# A nanobody against a helical Streptomyces DUF5133 protein

A helical protein surface poses a problem of mixed chemistry. Greasy side chains lie a turn away from hydroxyl groups and charges, and a partner must cover the former without stranding the latter away from water. Here the target is a DUF5133 domain-containing protein from Streptomyces, possibly just one domain of it, and the binder is a 112-residue nanobody.

Target sequence: MLLPDRNTVDRLLRQYRAQERTVLARPCDLSARRRFEDTAYTLCVLMGERTAREAVHAAERHLGGSHPASRQALEGLPGA

Starting nanobody: EVQLVESGGGLVQAGGSLRLSCVASGITDSRYAMAWYRQPPGNERDWVATIARETKVYADSVKGRFTVSRDNAKNTLYLQMNSLEPEDTATYYCWDYKSSIWGQGTLVTVSS

Backbone model:
Amino acid sequence: MLLPDRNTVDRLLRQYRAQERTVLARPCDLSARRRFEDTAYTLCVLMGERTAREAVHAAERHLGGSHPASRQALEGLPGA
Amino acid sequence: EVQLVESGGGLVQAGGSLRLSCVASGITDSRYAMAWYRQPPGNERDWVATIARETKVYADSVKGRFTVSRDNAKNTLYLQMNSLEPEDTATYYCWDYKSSIWGQGTLVTVSS
Repeated sequence: MLLPDRNTVDRLLRQYRAQERTVLARPCDLSARRRFEDTAYTLCVLMGERTAREAVHAAERHLGGSHPASRQALEGLPGA
Repeated sequence: EVQLVESGGGLVQAGGSLRLSCVASGITDSRYAMAWYRQPPGNERDWVATIARETKVYADSVKGRFTVSRDNAKNTLYLQMNSLEPEDTATYYCWDYKSSIWGQGTLVTVSS
């Protein structure tokens, strides 16, 4: 399967991280939770991974190529 | 079994617009992600756009010019292509992420 370009992956990963922070700051906001879950699903689909954690890792590798030190790995929230 | 049929391709002048359709059999709701890819003559297949639930994402080369959408009642995926350029000339393919199948493609030719 062919991956999206690096700029698209970068923007989606930034959106995922921003929405994760929003969910953590406002745990009772169901609309924020749904948006975060939708973004996590989209990232999983685009990166070909089953979990948000794996998808984030794959996205970071795609953006950094073979240089893991150029971007810190992020611990993702569990899916759903 | 899922089947995908693309249509709407044709010859158009640069600056023009086309709307592509992809009718999917066996897909009944919007939970399934779908995408458009394109293969320029003599080149490899490139990703164009994905719609996943409520999220739409685009390749940089088409952002602002192309819009992906779908009609859940008709099981149809659309690609509205505006401000077409000769570089958009390609066979356009529909892709279903769940079944990992391609449609047969529809040819778009953009003349200068």

All structures and effects described here are a model's predictions, plausible but untested by experiment. Residues are numbered sequentially along each chain, not by an antibody scheme. Each mutant is made from, and compared with, the working design, meaning the best one so far. At first this is the starting nanobody, which the model cannot place reliably on the target.

## The three binding loops

The first mutant carries Thr50→Ala/Thr55→Asp in CDR2, and its predicted affinity is lower. One swap trims a threonine to a methyl group and the other introduces a negative charge. Neither parent nor mutant has a dependable binding mode, so contacts cannot explain the loss.

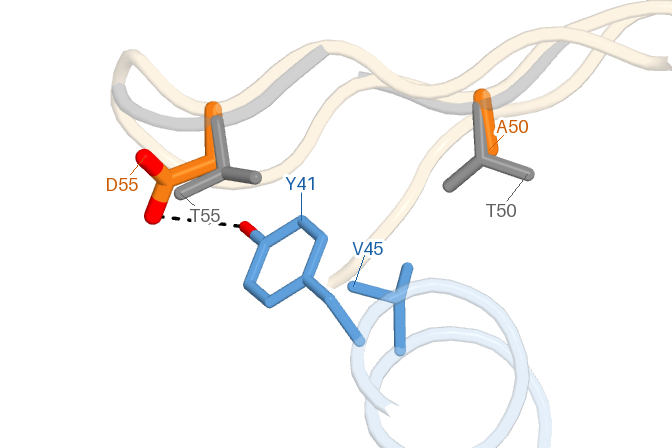
Thr50→Ala/Thr55→Asp near target Tyr41 and Val45, with the old binder overlaid on the new pose, old side chains gray, new ones orange and target residues blue. Only one of the repeated predictions is pictured each time, with dashes for its possible hydrogen bonds; a bond that most other predictions lack is treated as absent in the text.

Tyr32→Met/Arg53→Tyr/Tyr97→Arg, one swap in each loop, is computed to be unfavorable. It removes aromatic rings from CDR1 and CDR3 and moves a positive charge from CDR2 to CDR3. The placement remains uncertain, and no single swap can be blamed.

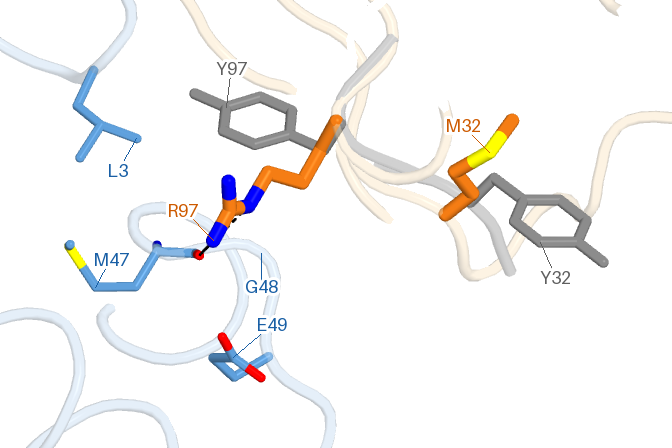
Tyr97→Arg and Tyr32→Met with target Leu3, Met47, Gly48 and Glu49, the old binder overlaid on the new pose.

With Tyr97→Leu alone, predicted affinity is lower. Leucine keeps this CDR3 position hydrophobic but lacks the flat ring and its hydroxyl. The binder still finds no definite seat.

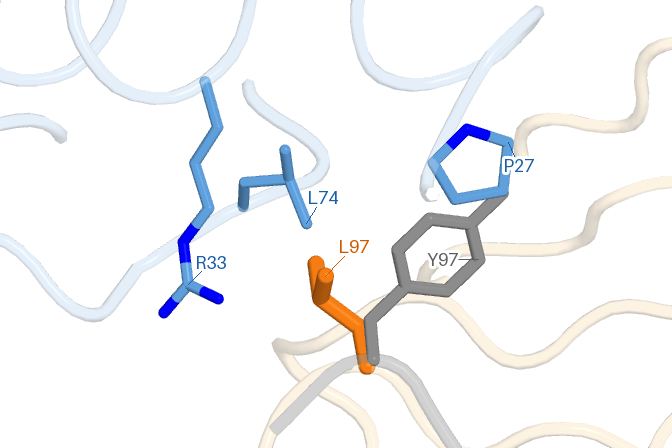
Tyr97→Leu with target Pro27, Arg33 and Leu74, the old binder overlaid on the new pose.

Tyr97→Ala is also computed to be unfavorable. Since both a medium and a small aliphatic residue fall short, something particular to tyrosine may matter, although there are no trustworthy contacts to show what.

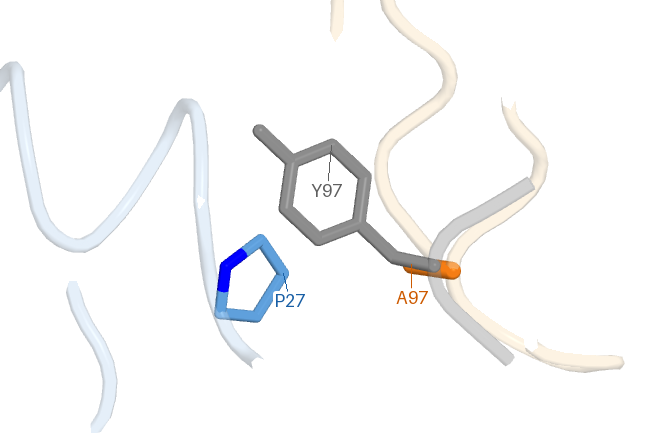
Tyr97→Ala with target Pro27, the old binder overlaid on the new pose.

For Glu54→Tyr/Tyr97→Arg, predicted affinity is again lower. CDR2 trades an acid for a ring while CDR3 trades a ring for a base. The added positive charge does not settle the binder on the target.

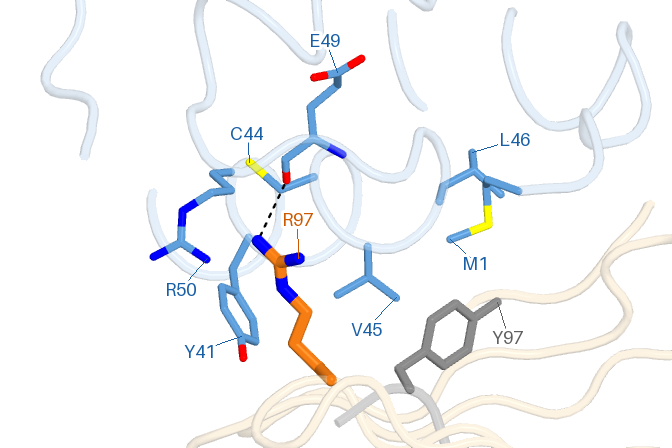
Tyr97→Arg among target residues including Tyr41, Val45, Leu46 and Glu49.

Arg53→Ser is computed to be unfavorable. A long, cationic CDR2 side chain becomes a short, neutral one, but with the complex unresolved, the loss cannot be tied to any target residue.

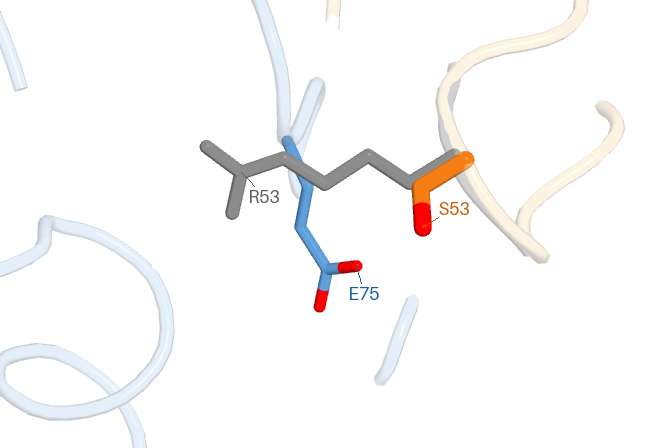
Arg53→Ser with target Glu75, the old binder overlaid on the new pose.

Arg31→Asp reverses a charge in CDR1 and gives a lower predicted affinity. Here too there is no reliable interface to interpret. None of these mutants is retained, so the starting nanobody remains the working design.

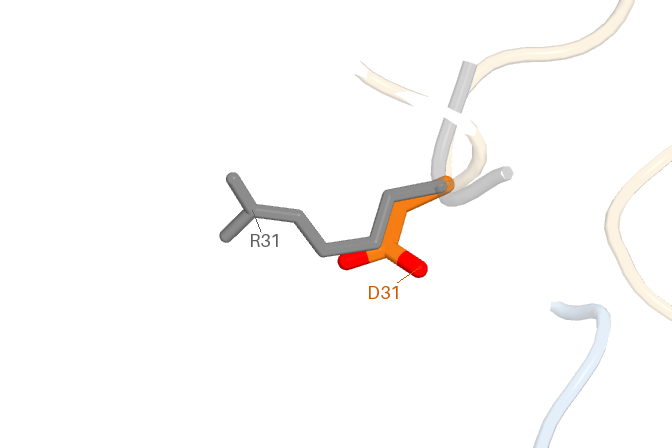
Arg31→Asp with the old binder overlaid on the new pose and no target residue near enough to draw.

## The far end of CDR2, and CDR3

Predicted affinity is higher with Lys56→Ile/Val57→Leu, which becomes the working design. The binder now adopts a credible position, with Leu57 resting against target Thr8 and Leu46, while Ile56 makes no consistent contact. Leucine reaches one carbon farther than valine and may better cover the nonpolar surface between these two helical segments. Ile56 could still help by shaping the loop or removing a charge, and the swaps are never tested apart.

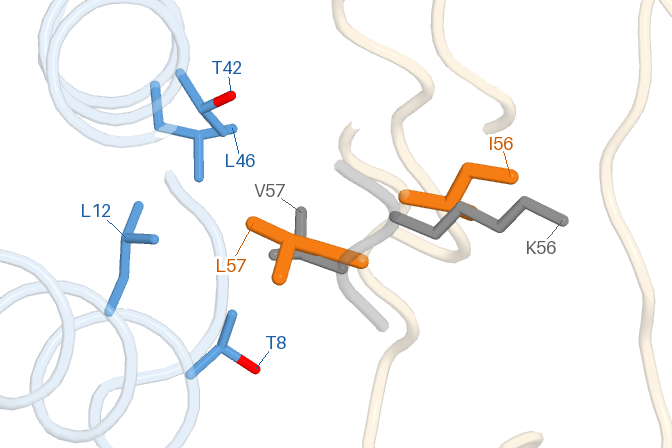
Lys56→Ile/Val57→Leu with target Thr8, Leu12, Thr42 and Leu46.

Thr50→Phe/Thr55→His/Tyr97→Phe is computed to be unfavorable. In the working design, binder Thr50 lies against target Leu46, Thr55 against target Thr42, and Tyr97 against target Val45. The mutant loses that defined arrangement. Rings may be too bulky where threonines fit against the helix, though the change at 97 could contribute too.

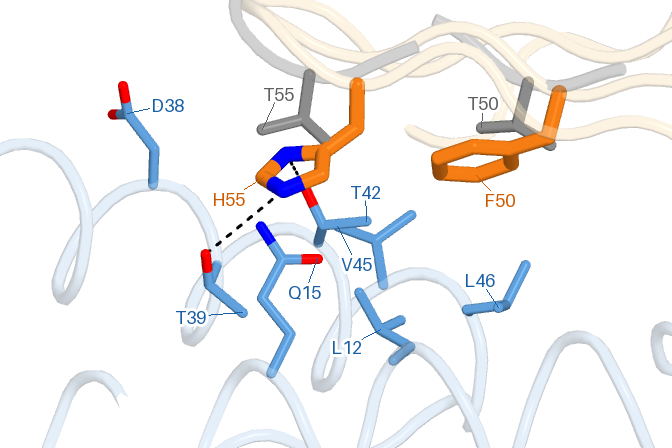
Thr50→Phe and Thr55→His with target residues including Asp38, Thr42, Val45 and Leu46.

With Tyr97→Glu, predicted affinity is much lower. The tyrosine had covered target Val45, and the glutamate mutant can no longer be placed with confidence. A carboxylate is costly to strip of water and gains nothing from a valine, which fits the idea that this position needs tyrosine's broad, uncharged face.

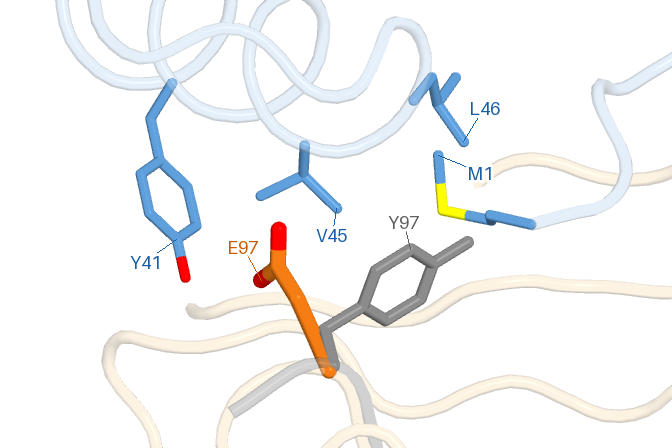
Tyr97→Glu overlaid on the earlier pose, with target Met1, Tyr41, Val45 and Leu46.

Ser100→Arg, farther along CDR3, is computed to be favorable and joins the working design. Neither serine nor arginine touches the target persistently, so direct contacts leave the gain unexplained. An effect on loop conformation or long-range electrostatics is possible.

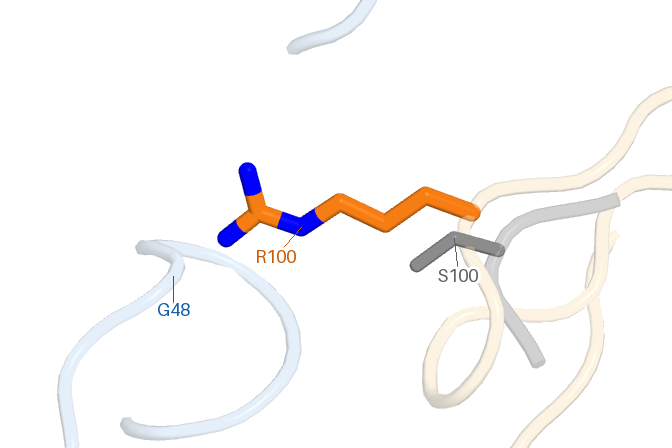
Ser100→Arg with target Gly48.

## The helix from target Asp38 to Val45

Arg53→Leu has a lower predicted affinity. The arginine lies against target Tyr41, and leucine keeps that contact while also meeting target Asp38. Elsewhere, binder Leu57 regains a contact with target Thr8 that had lapsed. More contact is not necessarily better: leucine, like the earlier serine, removes a positive charge, and next to an aspartate that is probably a poor trade.

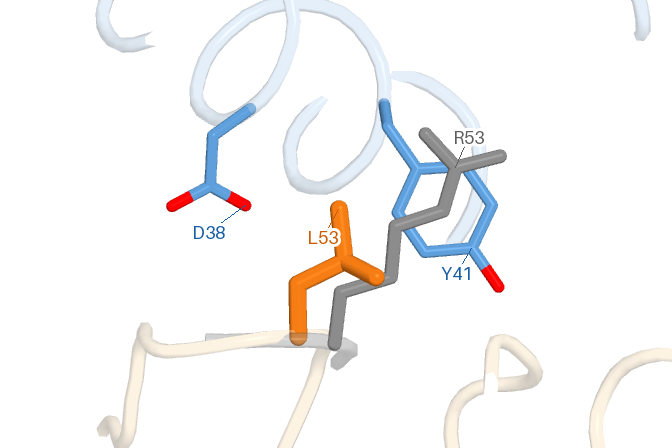
Arg53→Leu with target Asp38 and Tyr41.

Tyr97→Phe, now on its own, is computed to be unfavorable. Both rings sit against target Val45, so the contacts do not account for the difference. Only the hydroxyl is missing, which suggests that it has a role, perhaps in solvation or in holding the loop.

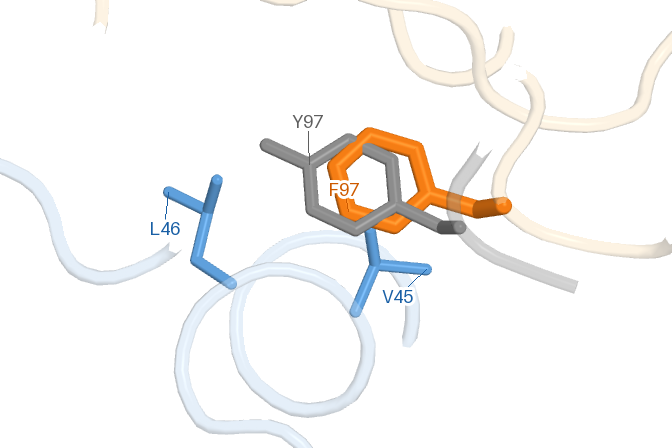
Tyr97→Phe with target Val45 and Leu46.

For Thr55→Ile, predicted affinity is higher, and the swap is kept. Threonine reached only target Thr42, whereas isoleucine spreads across target Asp38, Thr39 and Thr42. It retains the branched shape of threonine but replaces the hydroxyl with an ethyl group, which probably suits the carbon-rich parts of these polar residues. Aspartate and histidine offer no such aliphatic surface, although both were tried only alongside other swaps.

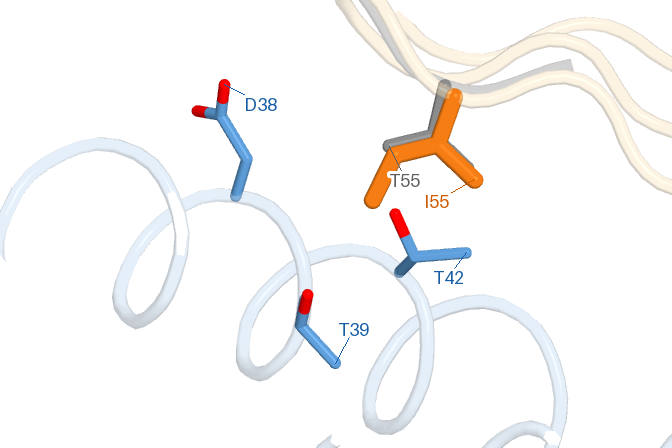
Thr55→Ile with target Asp38, Thr39 and Thr42.

Ala33→Tyr in CDR1 is computed to be strongly unfavorable. The alanine nestles against target Tyr41 and Val45, close enough for its backbone to hydrogen-bond with Tyr41. With tyrosine, no convincing complex remains. The likely cause is steric, as a phenol ring cannot fit a space suited to a methyl group.

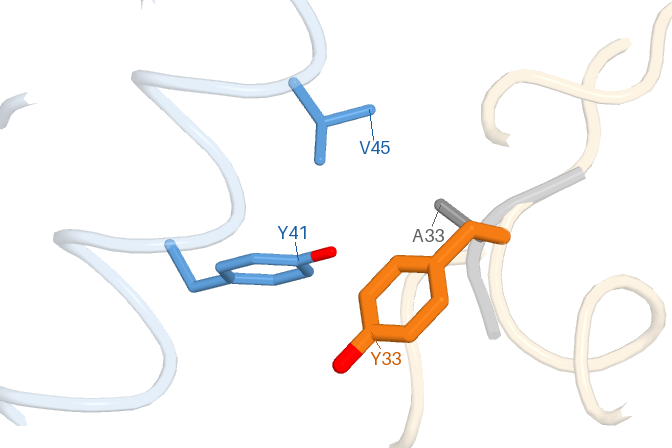
Ala33→Tyr with target Tyr41 and Val45.

Predicted affinity is far lower for Ala52→Gln/Arg53→Asn/Leu57→Tyr. In the working design, Ala52 tucks against target Tyr41 and Thr42. Arg53 lies along target Asp38 and Tyr41 and now forms a salt bridge with Asp38, while Leu57 covers target Thr8 and Leu12. The mutant enlarges two packed side chains and removes the bridging charge, and its position becomes uncertain. Any of the three swaps could be responsible.

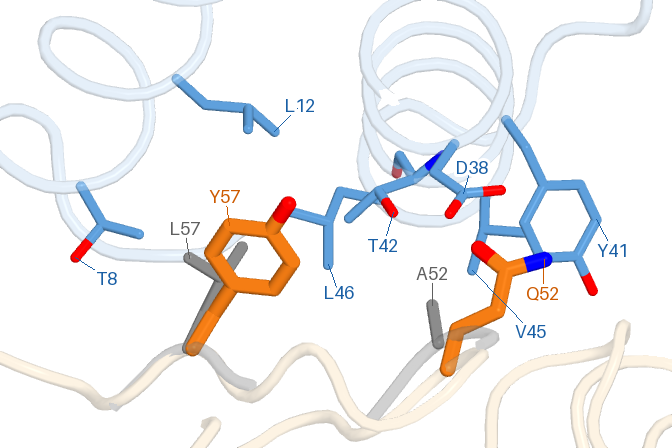
Ala52→Gln and Leu57→Tyr overlaid on the earlier pose, with target residues including Thr8, Leu12, Tyr41 and Thr42.

## CDR1 and the CDR2 turn

Tyr32→Trp/Glu54→His leaves predicted affinity essentially unchanged and is not adopted. Tryptophan only grazes target Tyr41, as tyrosine did. Histidine replaces an acid that sat close to target Asp38 and hydrogen-bonds to that residue instead. However, the backbone hydrogen bond from binder Ala33 to target Tyr41 disappears, so a gain and a loss may cancel.

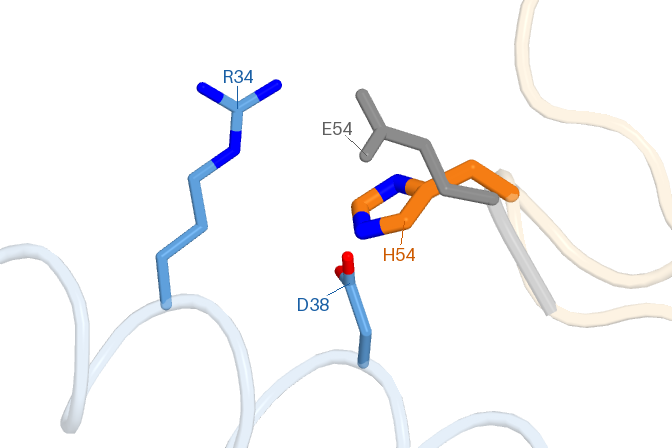
Glu54→His with target Arg34 and Asp38.

Tyr32→Asn/Ala52→Met/Tyr58→Phe is computed to be very unfavorable. Asn32 gives up the faint contact with target Tyr41, and Met52 keeps target Thr42 but loses Tyr41. Binder Ala33 loses both its hydrogen bond to target Tyr41 and its contact with target Val45, and Ile55 leaves target Thr39.

New backbone hydrogen bonds do not make up for this. One links Phe58 to target Thr8, which Tyr58 only brushed, and another links binder Asp60 to target Asp5. The pattern suggests a binder tilted off the helix, perhaps by the larger side chain at 52, though that swap is not isolated.

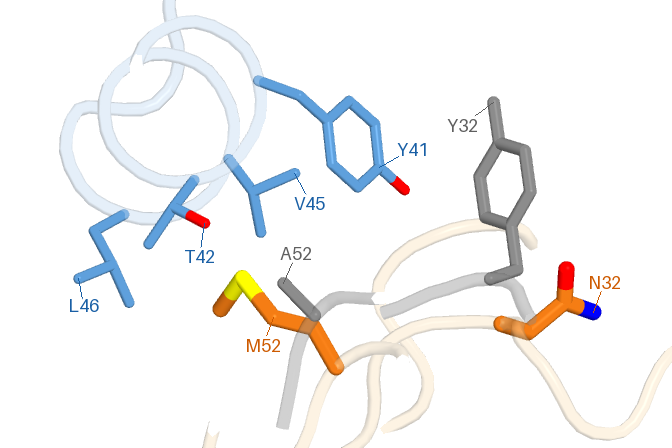
Ala52→Met and Tyr32→Asn with target Tyr41, Thr42, Val45 and Leu46.

With Arg31→Asp/Glu54→Ser/Lys98→Arg, predicted affinity is higher, and all three swaps are carried forward. Ser54 hydrogen-bonds to target Asp38, where glutamate had presented a like charge. Asp31 just skims target Tyr41, which arginine did not consistently reach, and neither residue at 98 holds a contact.

Relief of repulsion is the most evident explanation, but the credit is shared. Histidine made a similar bond without a net gain, in different company. Arg31→Asp alone was unfavorable in the starting nanobody, so it either depends on context or is outweighed here by the other swaps.

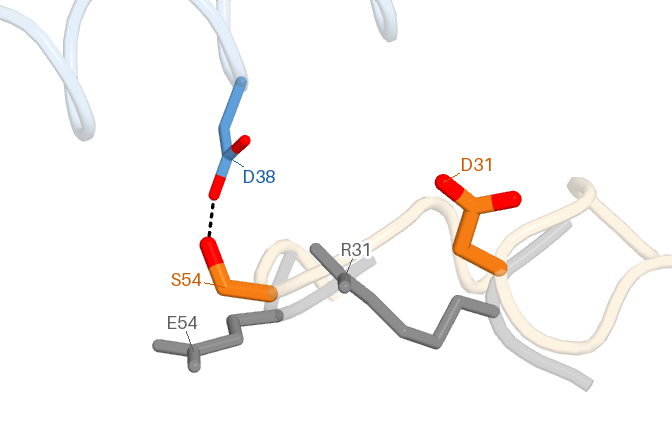
Glu54→Ser and Arg31→Asp with target Asp38.

## The assembled interface

This mutant is the best design overall. It differs from the start by Arg31→Asp/Glu54→Ser/Thr55→Ile/Lys56→Ile/Val57→Leu/Lys98→Arg/Ser100→Arg, and its predicted affinity is much higher, although confidence in the modelled interface is only moderate.

Final nanobody: EVQLVESGGGLVQAGGSLRLSCVASGITDSDYAMAWYRQPPGNERDWVATIARSIILYADSVKGRFTVSRDNAKNTLYLQMNSLEPEDTATYYCWDYRSRIWGQGTLVTVSS

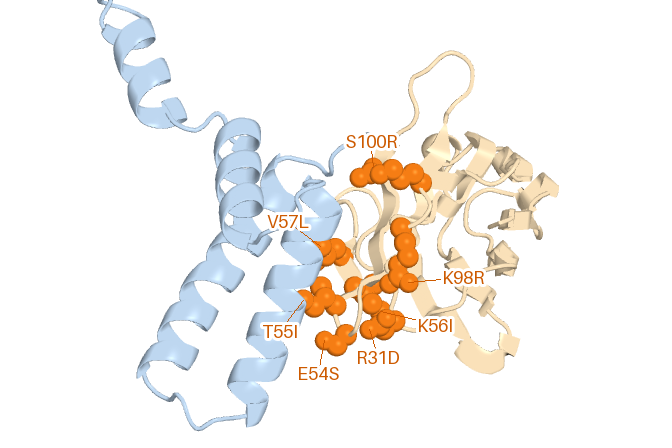
The final complex, with the target pale blue, the binder pale orange and side chains that differ from the start as orange spheres.

The unaltered framework also takes part. Binder Tyr37 rests on target Leu2 and hydrogen-bonds to its backbone, and Trp47 covers target Pro4 and Thr8. Binder Asp60 hydrogen-bonds to target Asn7 and forms a salt bridge with target Arg11. Like charges remain close, with Asp60 near target Asp5 and binder Lys63 near target Arg11, but no mutant probes these positions.

The predictions favor a binder that lies close along the target helix from Asp38 to Leu46, mainly through CDR2. Small binder residues suit the tight spots: Ala33 against target Val45, Thr50 against target Leu46, and Ala52 against target Tyr41 and Thr42. Branched aliphatic residues suit position 55, over target Asp38, Thr39 and Thr42, and position 57, over target Thr8 and Leu12. Target Asp38 appears best met by arginine at 53 and a neutral hydrogen-bonding residue such as serine at 54. At 97, beside target Val45, tyrosine is preferred to every replacement tried.

The same predictions argue against bulk at 33, an acid at 97 and loss of the arginine at 53. Less directly, because the evidence comes from combined swaps, they also discourage larger side chains at 50 and 52 and a negative charge facing target Asp38.